Fitting an antibody Fv to a bacterial glutaredoxin

The starting design is an antibody Fv that sits across a helix and adjoining loop of a bacterial glutaredoxin. All structures and effects on binding described here come from computation, not measurement.

Target: MASVIIYTKNNCPFCVAAKSLLERRQVPFDEVNIQRWSIEEVEKLAERSGMRTVPQIFFGDEVIGGCDELVAKDQQEGSLDSLKSAA

Starting design: VH: QVQLVQSGAEVKKPGASVKVSCKASGYTSTSKWMHWVRQAPGQGLEWMGETASKRGRTTYNEKFKGKATMTRDTSTSTAYMELSSLRSEDTAVYYCTITEGLDHGLKYWGQGTLVTVSS VL: DIVMTQTPLSLSVTPGQPASISCRSSQSGTLSLGHDSYEWYLQKPGQSPKLLIYKASNLASGVPDRFSGSGSGTDFTLKISRVEAEDVGVYYCFQSNAYPPTFGQGTKLEIK

The two are predicted to dock like this:
Amino acid sequence: MASVIIYTKNNCPFCVAAKSLLERRQVPFDEVNIQRWSIEEVEKLAERSGMRTVPQIFFGDEVIGGCDELVAKDQQEGSLDSLKSAA
Amino acid sequence: QVQLVQSGAEVKKPGASVKVSCKASGYTSTSKWMHWVRQAPGQGLEWMGETASKRGRTTYNEKFKGKATMTRDTSTSTAYMELSSLRSEDTAVYYCTITEGLDHGLKYWGQGTLVTVSS
Amino acid sequence: DIVMTQTPLSLSVTPGQPASISCRSSQSGTLSLGHDSYEWYLQKPGQSPKLLIYKASNLASGVPDRFSGSGSGTDFTLKISRVEAEDVGVYYCFQSNAYPPTFGQGTKLEIK
Repeated sequence: MASVIIYTKNNCPFCVAAKSLLERRQVPFDEVNIQRWSIEEVEKLAERSGMRTVPQIFFGDEVIGGCDELVAKDQQEGSLDSLKSAA
Repeated sequence: QVQLVQSGAEVKKPGASVKVSCKASGYTSTSKWMHWVRQAPGQGLEWMGETASKRGRTTYNEKFKGKATMTRDTSTSTAYMELSSLRSEDTAVYYCTITEGLDHGLKYWGQGTLVTVSS
Repeated sequence: DIVMTQTPLSLSVTPGQPASISCRSSQSGTLSLGHDSYEWYLQKPGQSPKLLIYKASNLASGVPDRFSGSGSGTDFTLKISRVEAEDVGVYYCFQSNAYPPTFGQGTKLEIK
């Protein structure tokens, strides 16, 4: 089952914006705050995503991207229903 | 021990394109980020973009979106930067540079590739 | 974009004397996954840039210990305790805490 995970840090306006968009579109998601992660854990995340900033948004193993990519996806598709995959 | 070797200098006319190569050797990367930096004659350094080692994701400085296309070929350990629609202000030395991980600096630098655009 | 402002832009130093270069970031950035990444680079005449300092205060491998970095928040300093002839070149500070990463304008160090 694919589900949305958003990786965030404290004091991150783009993280807030991304979560707000997911909530407005009624996309269920889990938030993982990485503020206290070790550098090794953070580097593994960066390798998985190819990104060095937060937020980082995944759908299952698929990298959606950050806030800008989520907004672009919503605009292009007219919804985020593709992220509501249920088993 | 790690070496980045770039392709040779290029002279181009306005409107042409150029593809600069950067071959990495002497290192087995598990978490490397390839960056491109330019330096116009007599000017400072300007970051152009980066490509992640494993995902191949490229993040561009907005100034260079549409101008530069950065790719890599992991089978040959070679990164490429293509500049399109060249103009005289694109005349610069272009460096590739590599870092290990997120918080280590730009540790290894290529020798630079001079691209000259003259009409 | 974050503007990195270096002072002075040019520095003429008698061999054996100390030198100090300041860099100020227009804002503190924290969007990066990693720690605050502030660096100093030296570009000697005719050469590629070389990393001197990373994470504001860590000396890069092979760099003499007469170089040191300090600072936090938005204010950073590179110091050379005793300038040598080989230290001639242009010094750049650099941030990679927010996109796009940006360099300072450079400080040219000359021997006099």

Numbering is sequential along each chain. Binder residues are marked heavy or light; all others are the target's.

Heavy Trp33, heavy Leu102 and light Leu33 pack around Arg52, which forms a salt bridge with heavy Glu50. Heavy Arg55 hydrogen-bonds to the Arg48 backbone, and heavy Arg57 pairs with Glu69. Light CDR1 makes backbone-to-backbone bonds with Arg52 and Val54. Each step is compared with the parent sequence, the best design so far.

1. Q: What follows from heavy Leu102 to Met with light Leu33 to Phe?
A: Predicted binding is weaker, and the pair is dropped. Both leucines pack against Ala46 and Arg52 in the parent. A longer chain and a ring may crowd that spot, but the variant has no reliable pose to confirm it.

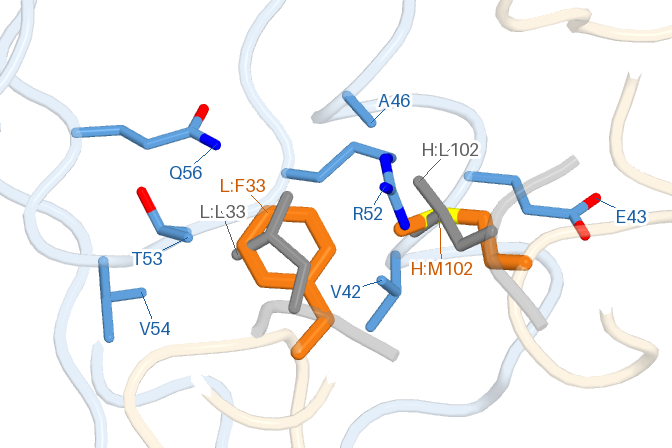
Light Leu33 to Phe and heavy Leu102 to Met near Ala46 and Arg52, with old side chains gray, new ones orange and target residues blue. These views use one predicted model apiece and draw its polar contacts as dashes; the discussion ignores those that don't recur across predictions.

2. Q: How do heavy Gly101 to Pro and light Tyr99 to Trp fare?
A: The calculation disfavors them, so the parent stays. The glycine grazes Glu43 and the tyrosine rests on Thr53. Proline restricts the backbone and tryptophan needs more room, though with the variant's placement uncertain, either could be responsible.

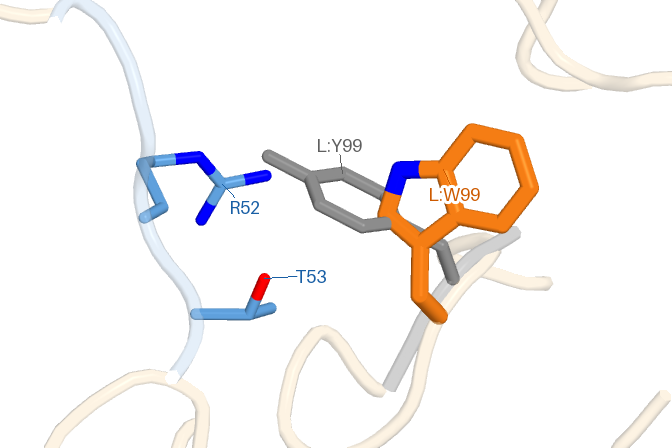
Light Tyr99 to Trp near Arg52 and Thr53, overlaid on the parent's pose.

3. Q: What about heavy Asp103 to Glu with light Thr30 to Ile?
A: Predicted binding is about the same, and neither is kept. The aspartate lies near the like-charged Glu43, whereas the longer glutamate packs on Ile39. Heavy Leu102 gains a backbone hydrogen bond to Glu43, and light position 30 still only brushes Lys9.

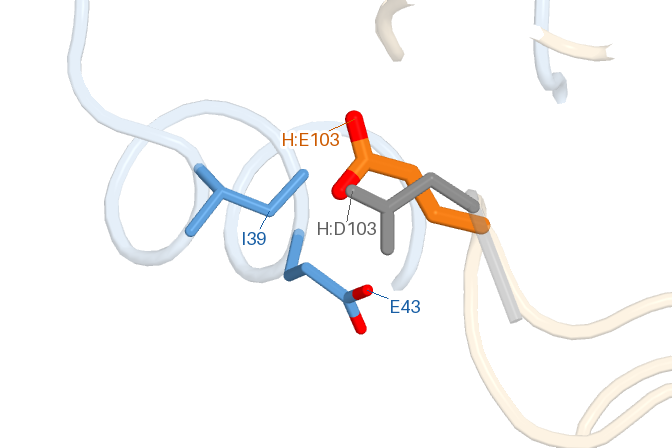
Heavy Asp103 to Glu beside Ile39 and Glu43.

4. Q: What comes of heavy Thr30 to Arg, heavy Ser31 to Lys, heavy Arg57 to Gly and light Gly34 to Gln?
A: The set comes out behind in the prediction and is discarded. It removes the serine that bonds to Glu47 and the arginine that pairs with Glu69 and covers Gly50 and Met51. Those losses may matter, but no dependable pose emerges.

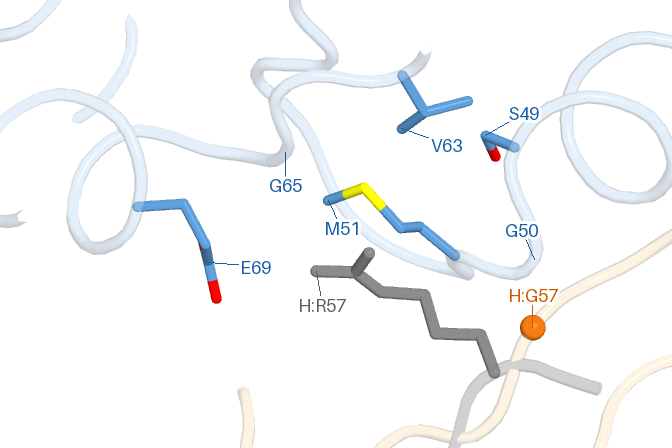
Heavy Arg57 to Gly near Gly50, Met51 and Glu69.

5. Q: How does the design respond to heavy Arg55 to Lys, heavy Arg57 to Ile, heavy Leu102 to Glu and light Tyr99 to His?
A: It is predicted to bind more weakly, so the parent stands. All four original residues contact the target. Isoleucine cannot pair with Glu69, and glutamate puts a negative charge where leucine packs on Glu43. These are plausible costs only, since the pose is unresolved.

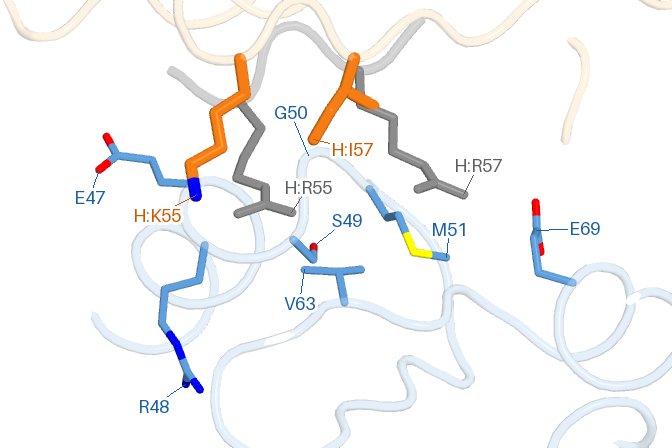
Heavy Arg57 to Ile and heavy Arg55 to Lys near Arg48 and Glu69, overlaid on the parent's pose.

6. Q: What do light Leu33 to Val and light Gly34 to Glu do?
A: They are predicted to weaken binding and are set aside. The variant cannot be placed confidently. Valine may be too short to fill the leucine's space against Ala46, Arg52, Thr53 and Gln56, while glutamate brings charge near nonpolar Ile39 and Val42.

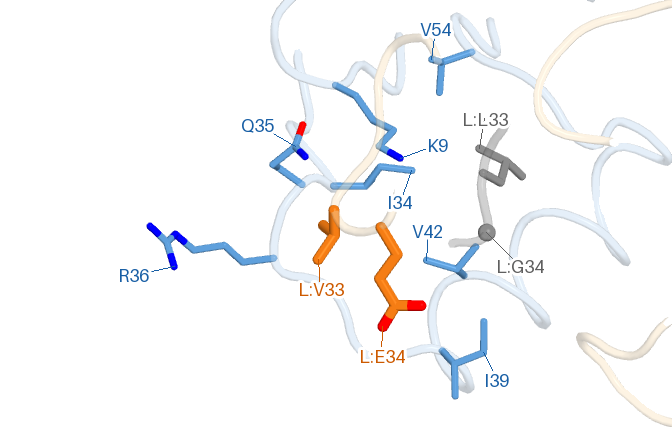
Light Leu33 to Val and light Gly34 to Glu near Ile39, Val42 and Val54, overlaid on the parent's pose.

7. Q: What is the effect of heavy Lys107 to Glu with light Gly34 to Leu?
A: Predicted binding is stronger, and this becomes the parent sequence. Leucine packs on Ile39, which glycine only skims, and light Leu33 and light His35 gain hydrogen bonds to Lys9 and Gln35, respectively. Covering nonpolar surface is a likely benefit, although heavy position 107, without steady contact in either form, could help indirectly.

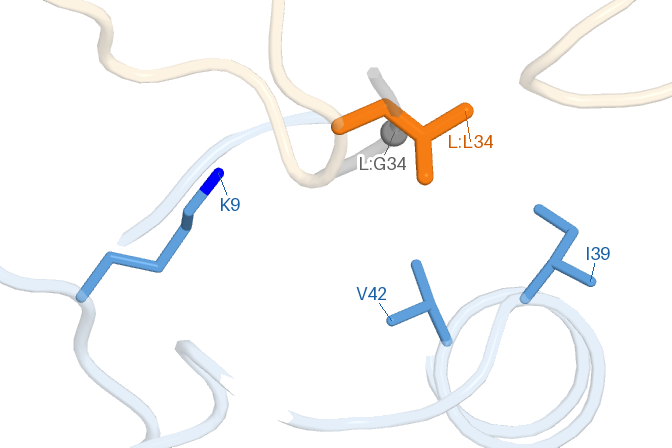
Light Gly34 to Leu beside Lys9, Ile39 and Val42.

8. Q: Where do light Leu33 to Phe and light Ser96 to Met lead?
A: The calculation favors the pair, and both are kept. Methionine reaches Arg52, where serine has no steady contact. Light CDR1 also shifts by one residue: light Leu34 inherits the Val42 and Ala46 packing and the Arg52 backbone bond, light Ser32 takes the Val54 bond, and light His35 meets Ile39. The phenylalanine rests on Arg52 and Thr53. Its different showing in step 1 may reflect the lack of light Leu34 there, or its different partner replacement.

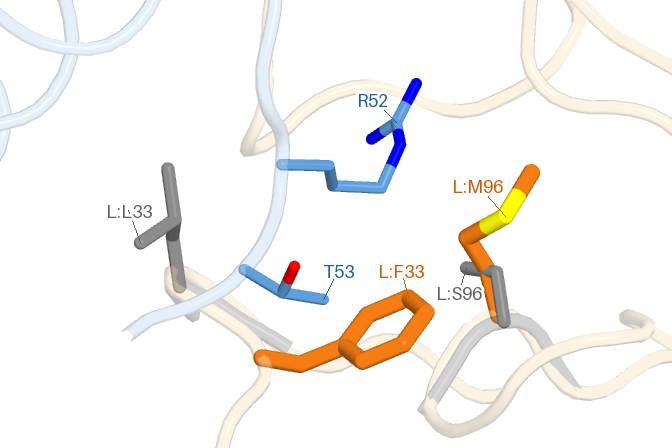
Light Leu33 to Phe and light Ser96 to Met near Arg52 and Thr53, with the old binder overlaid on the new pose.

9. Q: What happens with light Phe33 to Leu, light Leu34 to Gly, light His35 to Asp and light Ala56 to Ile?
A: Predicted binding is far weaker, and all are rejected. The loop slips back, with light Leu33 again bonding to Arg52. Glycine offers almost no packing and aspartate loses the histidine's hold on Ile39, probably leaving that nonpolar patch poorly covered. Light position 56 makes no steady contact either way.

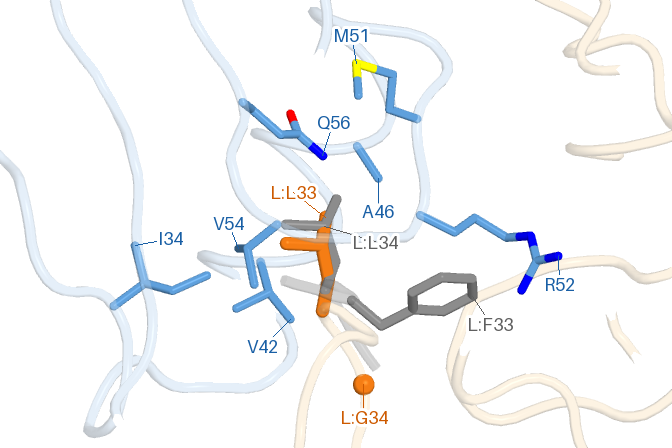
Light Phe33 to Leu and light Leu34 to Gly near Val42, Ala46 and Arg52, with the old binder overlaid on the new pose.

10. Q: How do light His35 to Phe and light Met96 to Gln compare with the parent?
A: They come out ahead in the prediction and are carried forward. Phenylalanine covers Val42 as well as Ile39, while glutamine hydrogen-bonds to Arg52 instead of just packing on it. Each seems a better chemical match, though their shares cannot be separated.

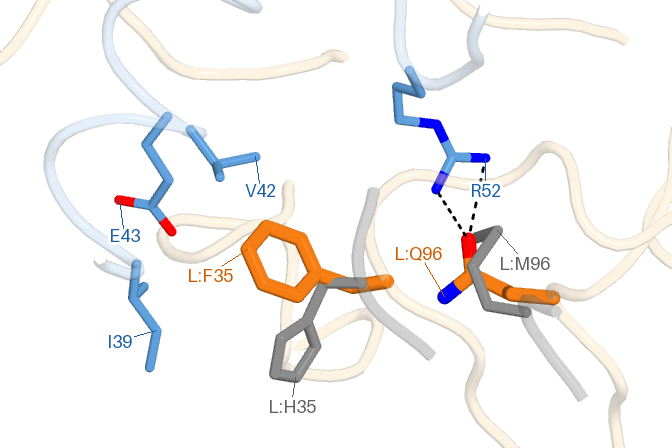
Light His35 to Phe and light Met96 to Gln near Ile39, Val42 and Arg52.

11. Q: What results from heavy Gly101 to Arg with light Thr30 to Ser?
A: Predicted binding hardly moves, so the parent remains. Arginine forms salt bridges with Glu40 and Glu43, but serine gives up the threonine's packing on Phe14. The effects may cancel, or exposed salt bridges may simply add little.

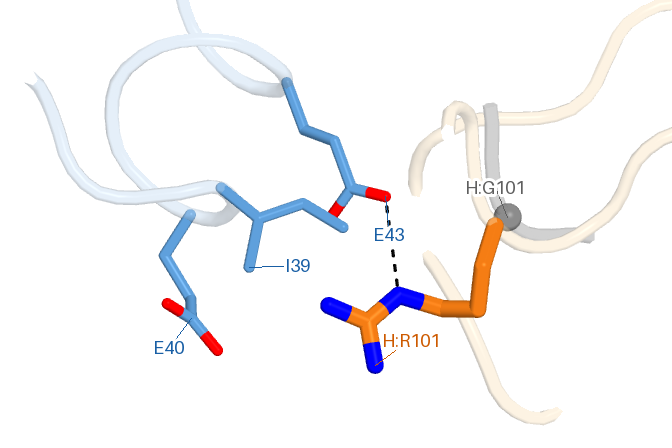
Heavy Gly101 to Arg beside Ile39, Glu40 and Glu43.

12. Q: And heavy Gly101 to Lys with heavy Asp103 to Glu?
A: The calculation finds little difference, and neither is adopted. Like glycine, the lysine only grazes Glu43, forming no salt bridge. The glutamate eases the aspartate's close approach to Glu43 but makes little contact itself.

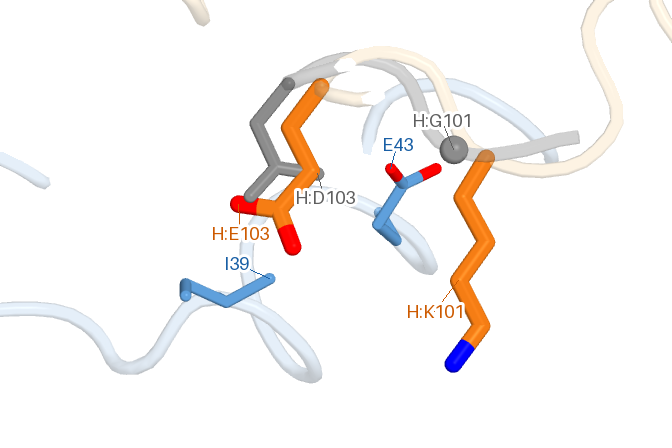
Heavy Asp103 to Glu and heavy Gly101 to Lys near Ile39 and Glu43.

13. Q: What do heavy Arg55 to Lys and light Phe33 to Tyr bring?
A: The variant is predicted to bind much more weakly and is dropped. Lysine keeps the charge but loses the Arg48 backbone bond and Val63 packing, and light Tyr99 leaves Thr53. The new tyrosine retains the phenylalanine's contacts, so suspicion falls mainly on losing arginine's reach and hydrogen bonding.

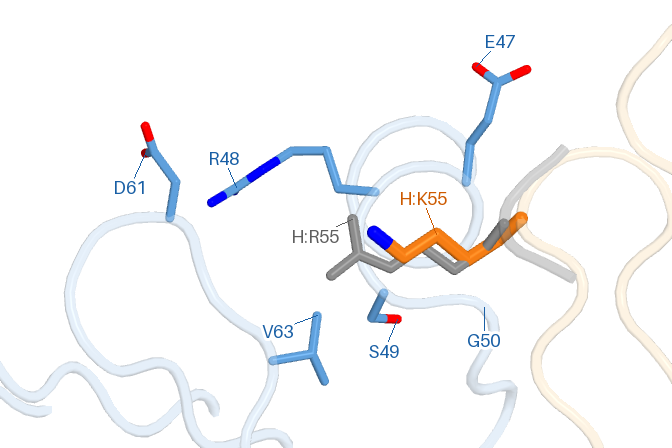
Heavy Arg55 to Lys near Arg48, Ser49, Gly50 and Val63.

14. Q: How about heavy Arg55 to Ile with light Phe33 to Leu?
A: This pair falls far behind in the prediction, leaving the parent unchanged. Isoleucine also loses Arg48 and Val63, while leucine trades the Lys9 bond and Thr53 packing for contact with Arg52. The repeated loss points to heavy Arg55, although light position 33 changes both times.

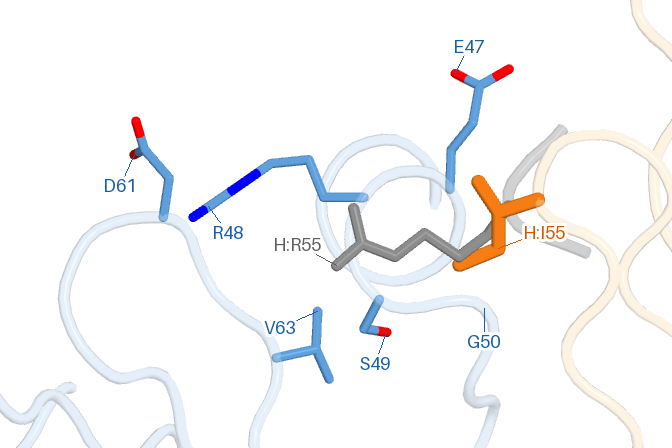
Heavy Arg55 to Ile near Arg48, Ser49, Gly50 and Val63.

15. Q: What follows from heavy Ser29 to Phe, heavy Thr99 to Ile, heavy Gly101 to Arg and light Leu31 to Gly?
A: The set is predicted to strengthen binding and is kept. Arginine bridges Glu40 and Glu43 and packs on Ile39. The other three have faint or no target contact, before or after. Since the same bridges accompany no gain in step 11, the contacts do not fully explain this result.

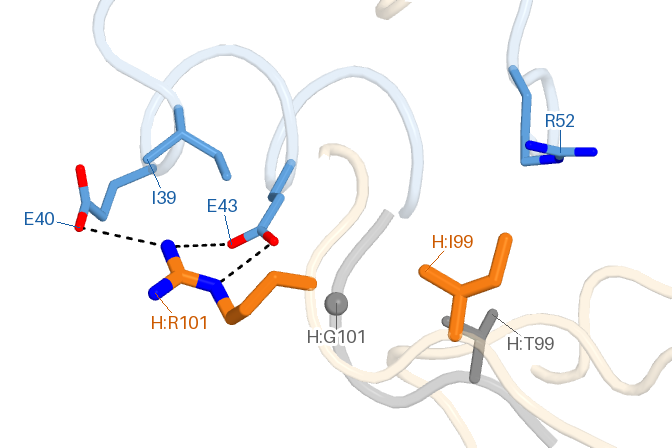
Heavy Gly101 to Arg and heavy Thr99 to Ile near Ile39, Glu40, Glu43 and Arg52.

The best design combines steps 7, 8, 10 and 15. It has a confidently modelled interface and is predicted to bind far more tightly than the start.

Final design: VH: QVQLVQSGAEVKKPGASVKVSCKASGYTFTSKWMHWVRQAPGQGLEWMGETASKRGRTTYNEKFKGKATMTRDTSTSTAYMELSSLRSEDTAVYYCTIIERLDHGLEYWGQGTLVTVSS VL: DIVMTQTPLSLSVTPGQPASISCRSSQSGTGSFLFDSYEWYLQKPGQSPKLLIYKASNLASGVPDRFSGSGSGTDFTLKISRVEAEDVGVYYCFQQNAYPPTFGQGTKLEIK

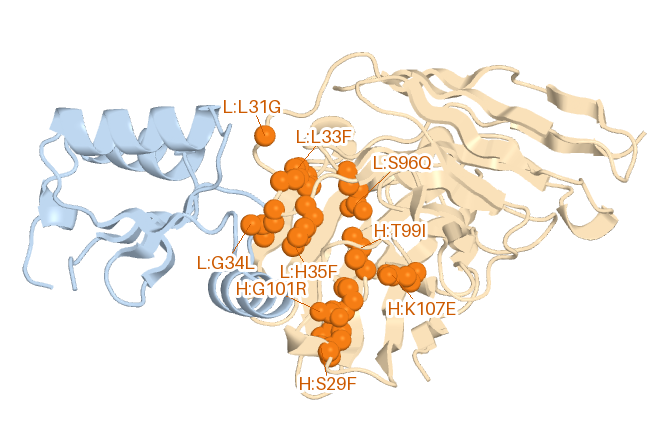
The whole final complex, with the target pale blue, the binder pale orange and side chains that differ from the start as orange spheres.

The predictions favor surrounding Arg52 with both packing (heavy Trp33, heavy Leu102, light Leu34) and polar partners (heavy Glu50, light Gln96). They favor large nonpolar side chains at light 34 and 35 over Ile39 and Val42, with aromatic rings at light 33 and 99 against Thr53. Arginine appears to suit heavy 55, reaching the Arg48 backbone, and heavy 57, facing Glu69. At heavy 101 it complements Glu40 and Glu43, with less certain benefit.

Because the replacements always come in groups, the cautions are inferences. The calculations argue against replacing heavy Arg55, even with lysine, removing heavy Arg57 or heavy Leu102, and leaving glycine or an acid facing Ile39 and Val42 from light CDR1.